Biochemist: The target is a DUF7662 domain-containing protein from Chloroflexota, or possibly one domain of it. The site mixes greasy side chains with polar and charged ones, so how does a nanobody cover the first kind without leaving the second short of partners?

Target: MLMAKYRPLAKFLEDSARTEGTVILSFAQIEDVTGTALPASARAYRSWWGNDSYHVQAVAWRAAGWRVFKVDMGRQVVTFIRAS

Starting nanobody: QVQLQESGGGLVQPGGSLRLSCSASGSTSSIVYSGWYRQALGKQRELVANIFDDGDIYYIDSVKGRFTISRDNAKNMVYLQMNSLKPEDTAVYFCNAGAPSSSRYPGPISYWGQGTQVTVSS

In silico complex, binder last:
Amino acid sequence: MLMAKYRPLAKFLEDSARTEGTVILSFAQIEDVTGTALPASARAYRSWWGNDSYHVQAVAWRAAGWRVFKVDMGRQVVTFIRAS
Amino acid sequence: QVQLQESGGGLVQPGGSLRLSCSASGSTSSIVYSGWYRQALGKQRELVANIFDDGDIYYIDSVKGRFTISRDNAKNMVYLQMNSLKPEDTAVYFCNAGAPSSSRYPGPISYWGQGTQVTVSS
């Protein structure tokens, strides 16, 4: 059930796992990595960034071995932590 | 550029305590998190704890309740208080600091200290 839209983000996080346990990306950086705009809900609702299996974006970063630790909606910055 | 220097490592008996310190110098205003990693002989380096610029803190499960990360922003210092030490805590401990990437190229910016050895042994 991988969403092709978020596969580039998953690949970025997989590559980062070689050296990093924490990755911080802005919303703009995520858009650069995926090559497409984030949906309006990602910018409007903190819950979009939840680690639930209902979220196709969350399936992608969890499959890469990461989870969202926190999101700052005002600064538009997401913190990923390596899931063990 | 940012330079990080650790101190406070050493040899301690099981159940003992150590306090690690990390001094940051250089252009520190871009840093949004600091933390500690450790690397045991023959193993991959692992995250131990992070402290973020907004005060949020993360610990790995194996150290929760025993280790405390803290920061003194006026002195550009980050500390790791390690209590109830166990032989499996034996590792080289690295101070780490990072900033978000400014673009997709390059990736995340992070800085590392040289490491300080912690040995827990009778």

Structural biologist: That is the problem to follow. Every structure and outcome here is predicted, with no measured affinity behind it. Numbering runs sequentially along each chain, with no antibody scheme. Each candidate is compared with the template, the best design so far.

Biochemist: What does S to T at position 110, in CDR3, do?

Structural biologist: Computed binding goes down. The serine hydrogen-bonds to target E20. Threonine keeps a hydroxyl, but its added methyl may crowd that arrangement; the candidate has no reliable pose to confirm this.

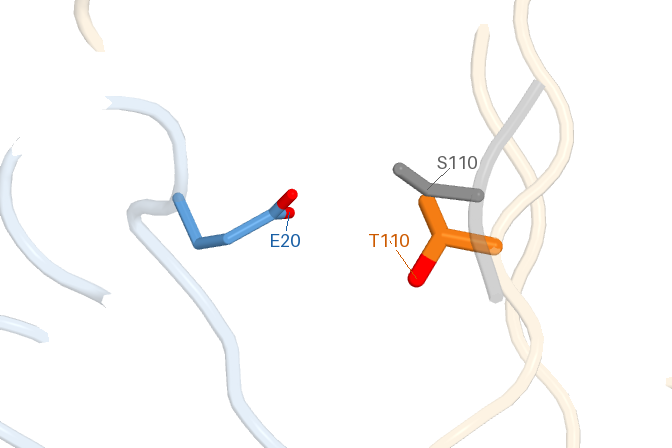
S to T at position 110 beside target E20, with the old side chain gray, the new one orange and target residues blue. Dashes in these pictures mark polar contacts in a single prediction; the text follows the consensus of the predictions, so the two can differ.

Biochemist: And S to Y at 102, in the same loop?

Structural biologist: Predicted binding is essentially unchanged, so the template stays. Serine only grazes target Q29, and the larger tyrosine finds no consistent partner.

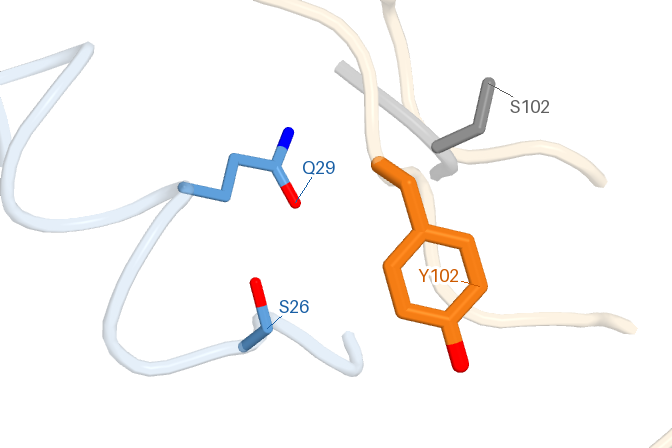
S to Y at position 102, with target S26 and Q29.

Biochemist: What about Y to Q at 58, in CDR2?

Structural biologist: It is predicted to destabilize the complex. The tyrosine lies against target F69 and I81. Glutamine leaves the pose uncertain, and presumably offers too little nonpolar surface for that pair.

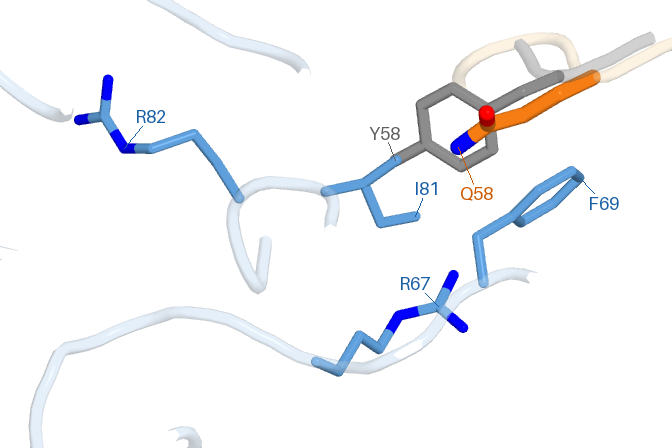
Y to Q at position 58, with target R67, F69, I81 and R82.

Biochemist: How does P to F at 100, in CDR3, fare?

Structural biologist: The modelled interface improves, and this candidate becomes the template. Proline merely brushes target I24 and Q29, whereas phenylalanine rests on I24, S26, Q29 and V77. The binder's P106 also gains contact with target L25, Q29 and V33. The ring seems to fill an underused hydrophobic patch and help seat the loop.

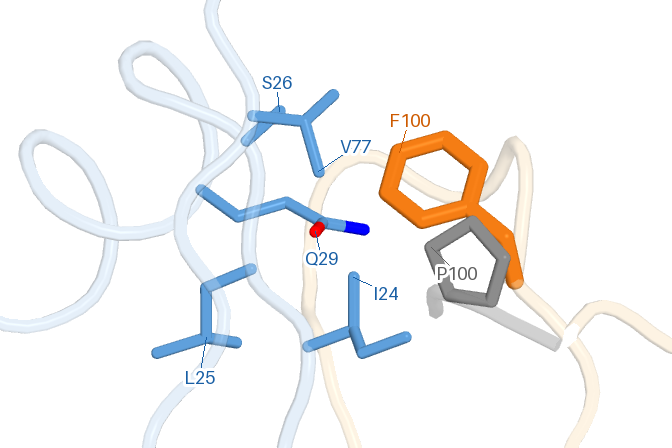
P to F at position 100, with target I24, L25, S26, Q29 and V77.

Biochemist: And P to K at 108, further along CDR3?

Structural biologist: It comes out behind in the prediction. In this template the proline sits against target E20. Lysine keeps that contact and adds a salt bridge to E20, packing with V23 and a hydrogen bond to the T22 backbone, but the binder's F100 loses target S26. Proline's rigidity may be worth more than the new bonds.

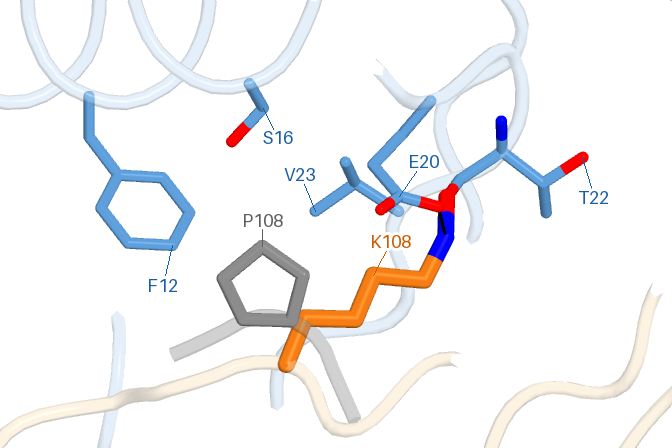
P to K at position 108, with target F12, S16, E20, T22 and V23.

Biochemist: What happens with Y to I at 58?

Structural biologist: Predicted binding is much weaker. The ring against target F69 and I81 is gone, and no dependable pose emerges. Isoleucine is hydrophobic too, so the tyrosine's flat shape or reach probably matters.

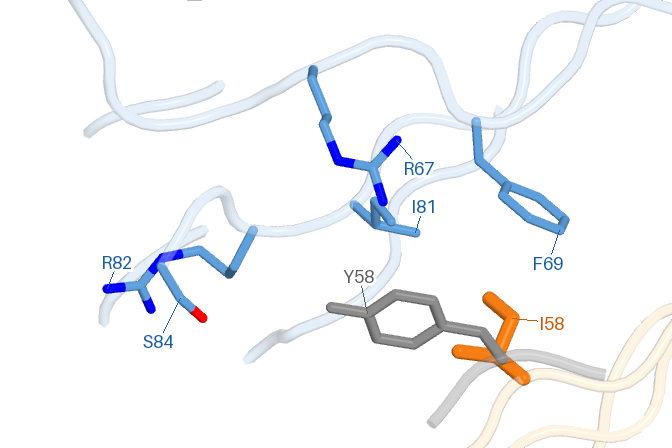
Y to I at position 58, with target R67, F69, I81, R82 and S84.

Biochemist: And F to Y at 52, also in CDR2?

Structural biologist: Computed binding drops sharply. Phenylalanine nestles among target T22, F69, K70 and T79. The tyrosine candidate cannot be placed with confidence, but its hydroxyl may lack room or a partner there.

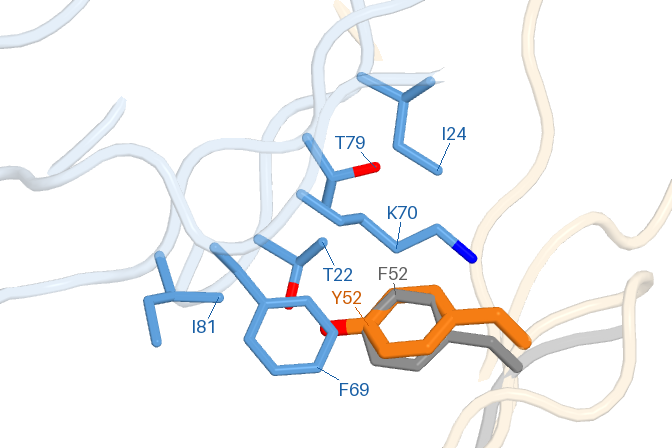
F to Y at position 52, with target T22, I24, F69, K70, T79 and I81.

Biochemist: What does S to D at 110 give?

Structural biologist: The modelled interface deteriorates badly, with no trustworthy pose. Aspartate replaces the hydroxyl bonded to target E20 with a like charge, which probably repels it.

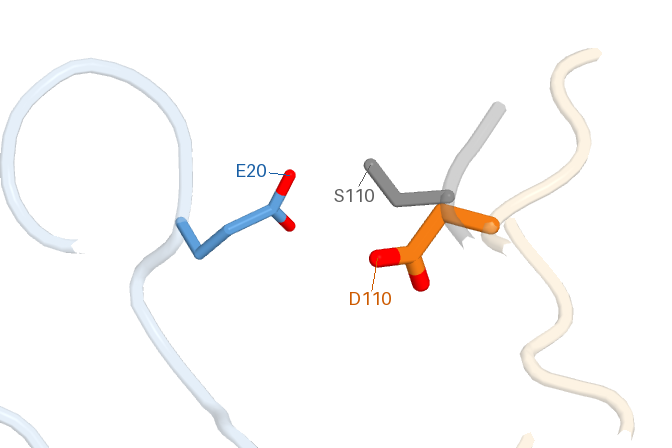
S to D at position 110, with target E20.

Biochemist: And Y to D at 58?

Structural biologist: It falls far behind in the prediction, and its placement is unresolved. A short, charged side chain is presumably a poor cover for target F69 and I81. All three replacements here remove the aromatic ring.

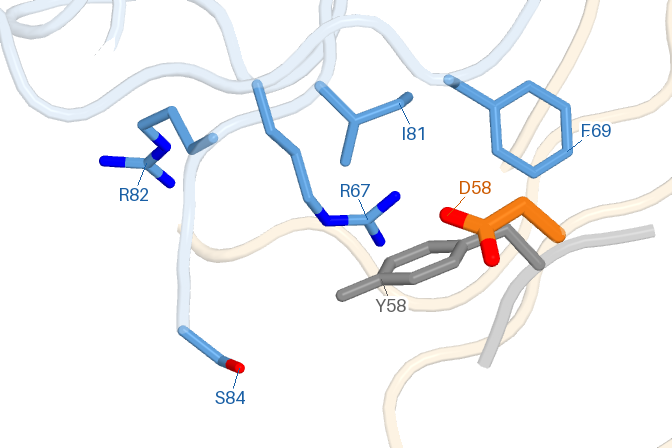
Y to D at position 58, with target R67, F69, I81, R82 and S84.

Biochemist: How about F to V at 52?

Structural biologist: That is predicted to destabilize the complex greatly, again without a clear pose. Valine is probably too short to span target T22, F69, K70 and T79. Taken with the tyrosine result, this suggests a close fit around phenylalanine.

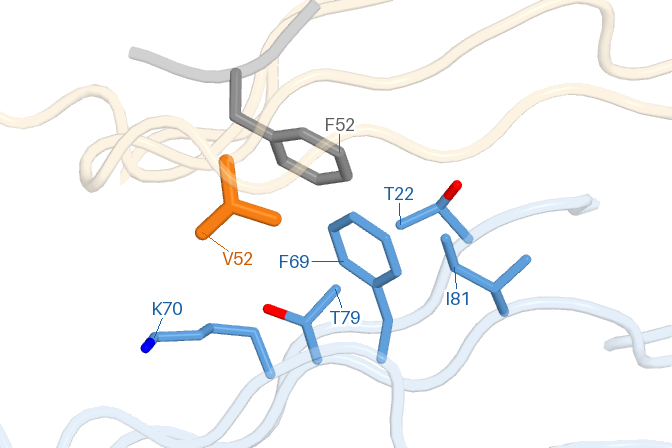
F to V at position 52, with target T22, F69, K70, T79 and I81.

Biochemist: What comes of F to R at 100?

Structural biologist: Computed binding goes down steeply. The ring's contacts with target I24, S26, Q29 and V77 give way to an uncertain pose. Arginine is large too, but its charge likely suits that partly greasy surface poorly.

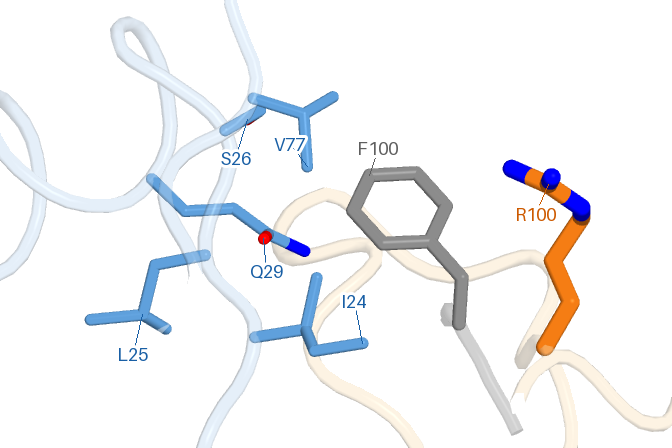
F to R at position 100, laid onto the earlier design's pose, with target I24, L25, S26, Q29 and V77.

Biochemist: And Y to T at 33, in CDR1?

Structural biologist: Predicted binding is weaker. Tyrosine covers target T22 and I24 and hydrogen-bonds to the T22 backbone. Threonine keeps only I24, apparently lacking the reach to do both jobs.

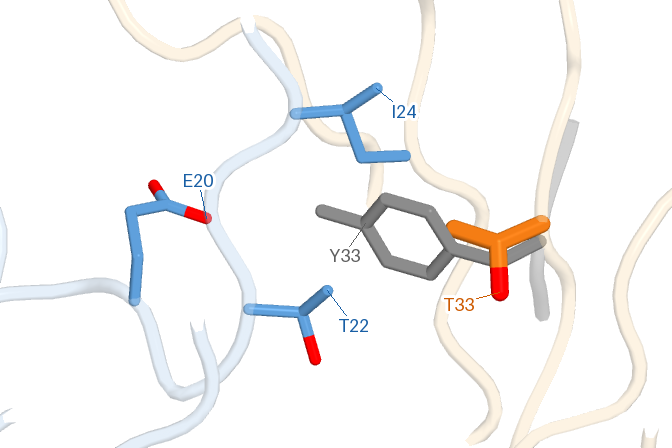
Y to T at position 33, with target E20, T22 and I24.

Biochemist: What about R to N at 104, in CDR3?

Structural biologist: The prediction is about level, and the template stays. Arginine lies against target D32 in a salt bridge, while asparagine hardly reaches it. The binder's F100 loses target S26 and Q29, and its S101 loses a backbone hydrogen bond to Q29, while framework Y37 gains a hydrogen bond to the target's T22 backbone. The salt bridge appears dispensable, perhaps because water competes for those charges.

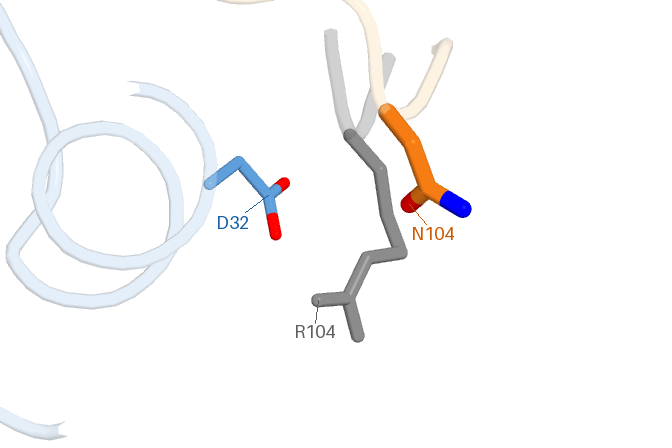
R to N at position 104, with target D32.

Biochemist: And I to V at 57, in CDR2?

Structural biologist: Computed binding holds roughly steady, so valine is not carried forward. Both side chains only skim target F69, and one carbon fewer seems to matter little.

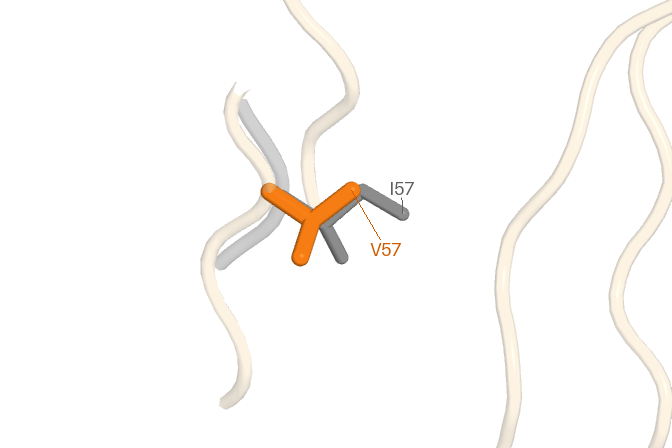
I to V at position 57, with no target residue close enough to be drawn.

Biochemist: What does Y to T at 105, in CDR3, do?

Structural biologist: Predicted binding is much stronger, making this the new template. Tyrosine just grazes target D32, and threonine has no lasting target contact. Three contacts even disappear: binder L47 with target G21, F100 with Q29, and P106 with L25. The contacts do not explain the gain, though the smaller residue might let the loop settle more easily.

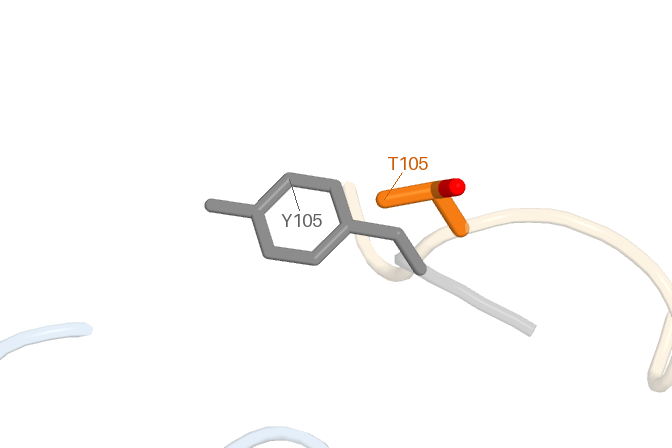
Y to T at position 105, with no target residue close enough to be drawn.

Biochemist: And P to T at 108?

Structural biologist: The modelled interface deteriorates. The side chain moves from target E20 to I24. Binder Y33 gains a hydrogen bond to the target's T22 backbone, F52 reaches I24, and D53 pairs with R75, but binder F100 loses target L25, S26 and V77. As with lysine, removing proline may unsettle the loop that holds F100.

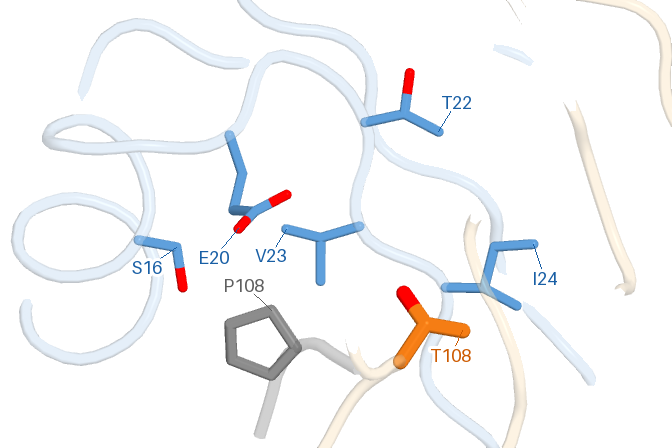
P to T at position 108, with target S16, E20, T22, V23 and I24.

Biochemist: Which design is best overall?

Structural biologist: The one carrying P to F at 100 and Y to T at 105. It comes out far ahead of the start in the prediction, with moderate confidence in its interface.

Final nanobody: QVQLQESGGGLVQPGGSLRLSCSASGSTSSIVYSGWYRQALGKQRELVANIFDDGDIYYIDSVKGRFTISRDNAKNMVYLQMNSLKPEDTAVYFCNAGAFSSSRTPGPISYWGQGTQVTVSS

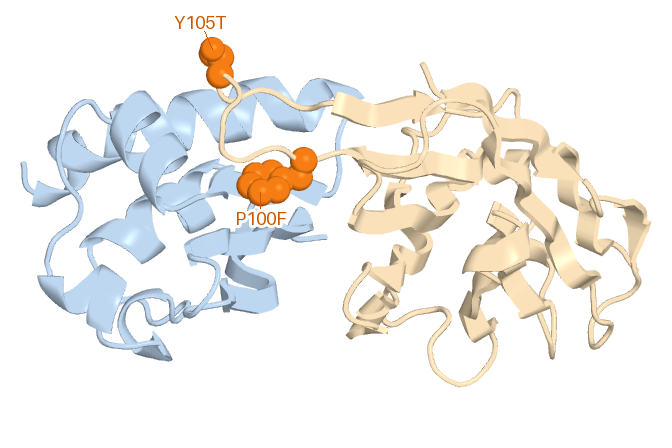
The whole final complex, with the target pale blue, the binder pale orange and the side chains that differ from the start as orange spheres.

Biochemist: So what does this target want from a binder?

Structural biologist: The predictions favor aromatic side chains across its strands: binder Y33 on target T22 and I24, F52 among T22, F69, K70 and T79, Y58 on F69 and I81, and F100 on I24, L25, S26 and V77. In CDR3 they favor serine at 110 for target E20, proline at 108, and threonine over tyrosine at 105. Binder D54 and D56 also pair with target K70, Y37 and N50 hydrogen-bond to G21 and T22, and P106 meets F12, Q29 and V33, though no candidate tests those positions.

The predictions argue against shrinking the four aromatics, adding a hydroxyl at 52, placing the tested charges at 58 and 100, or putting a branched or acidic residue at 110. Extra contacts are also a poor bargain when they appear to pull F100 off its patch.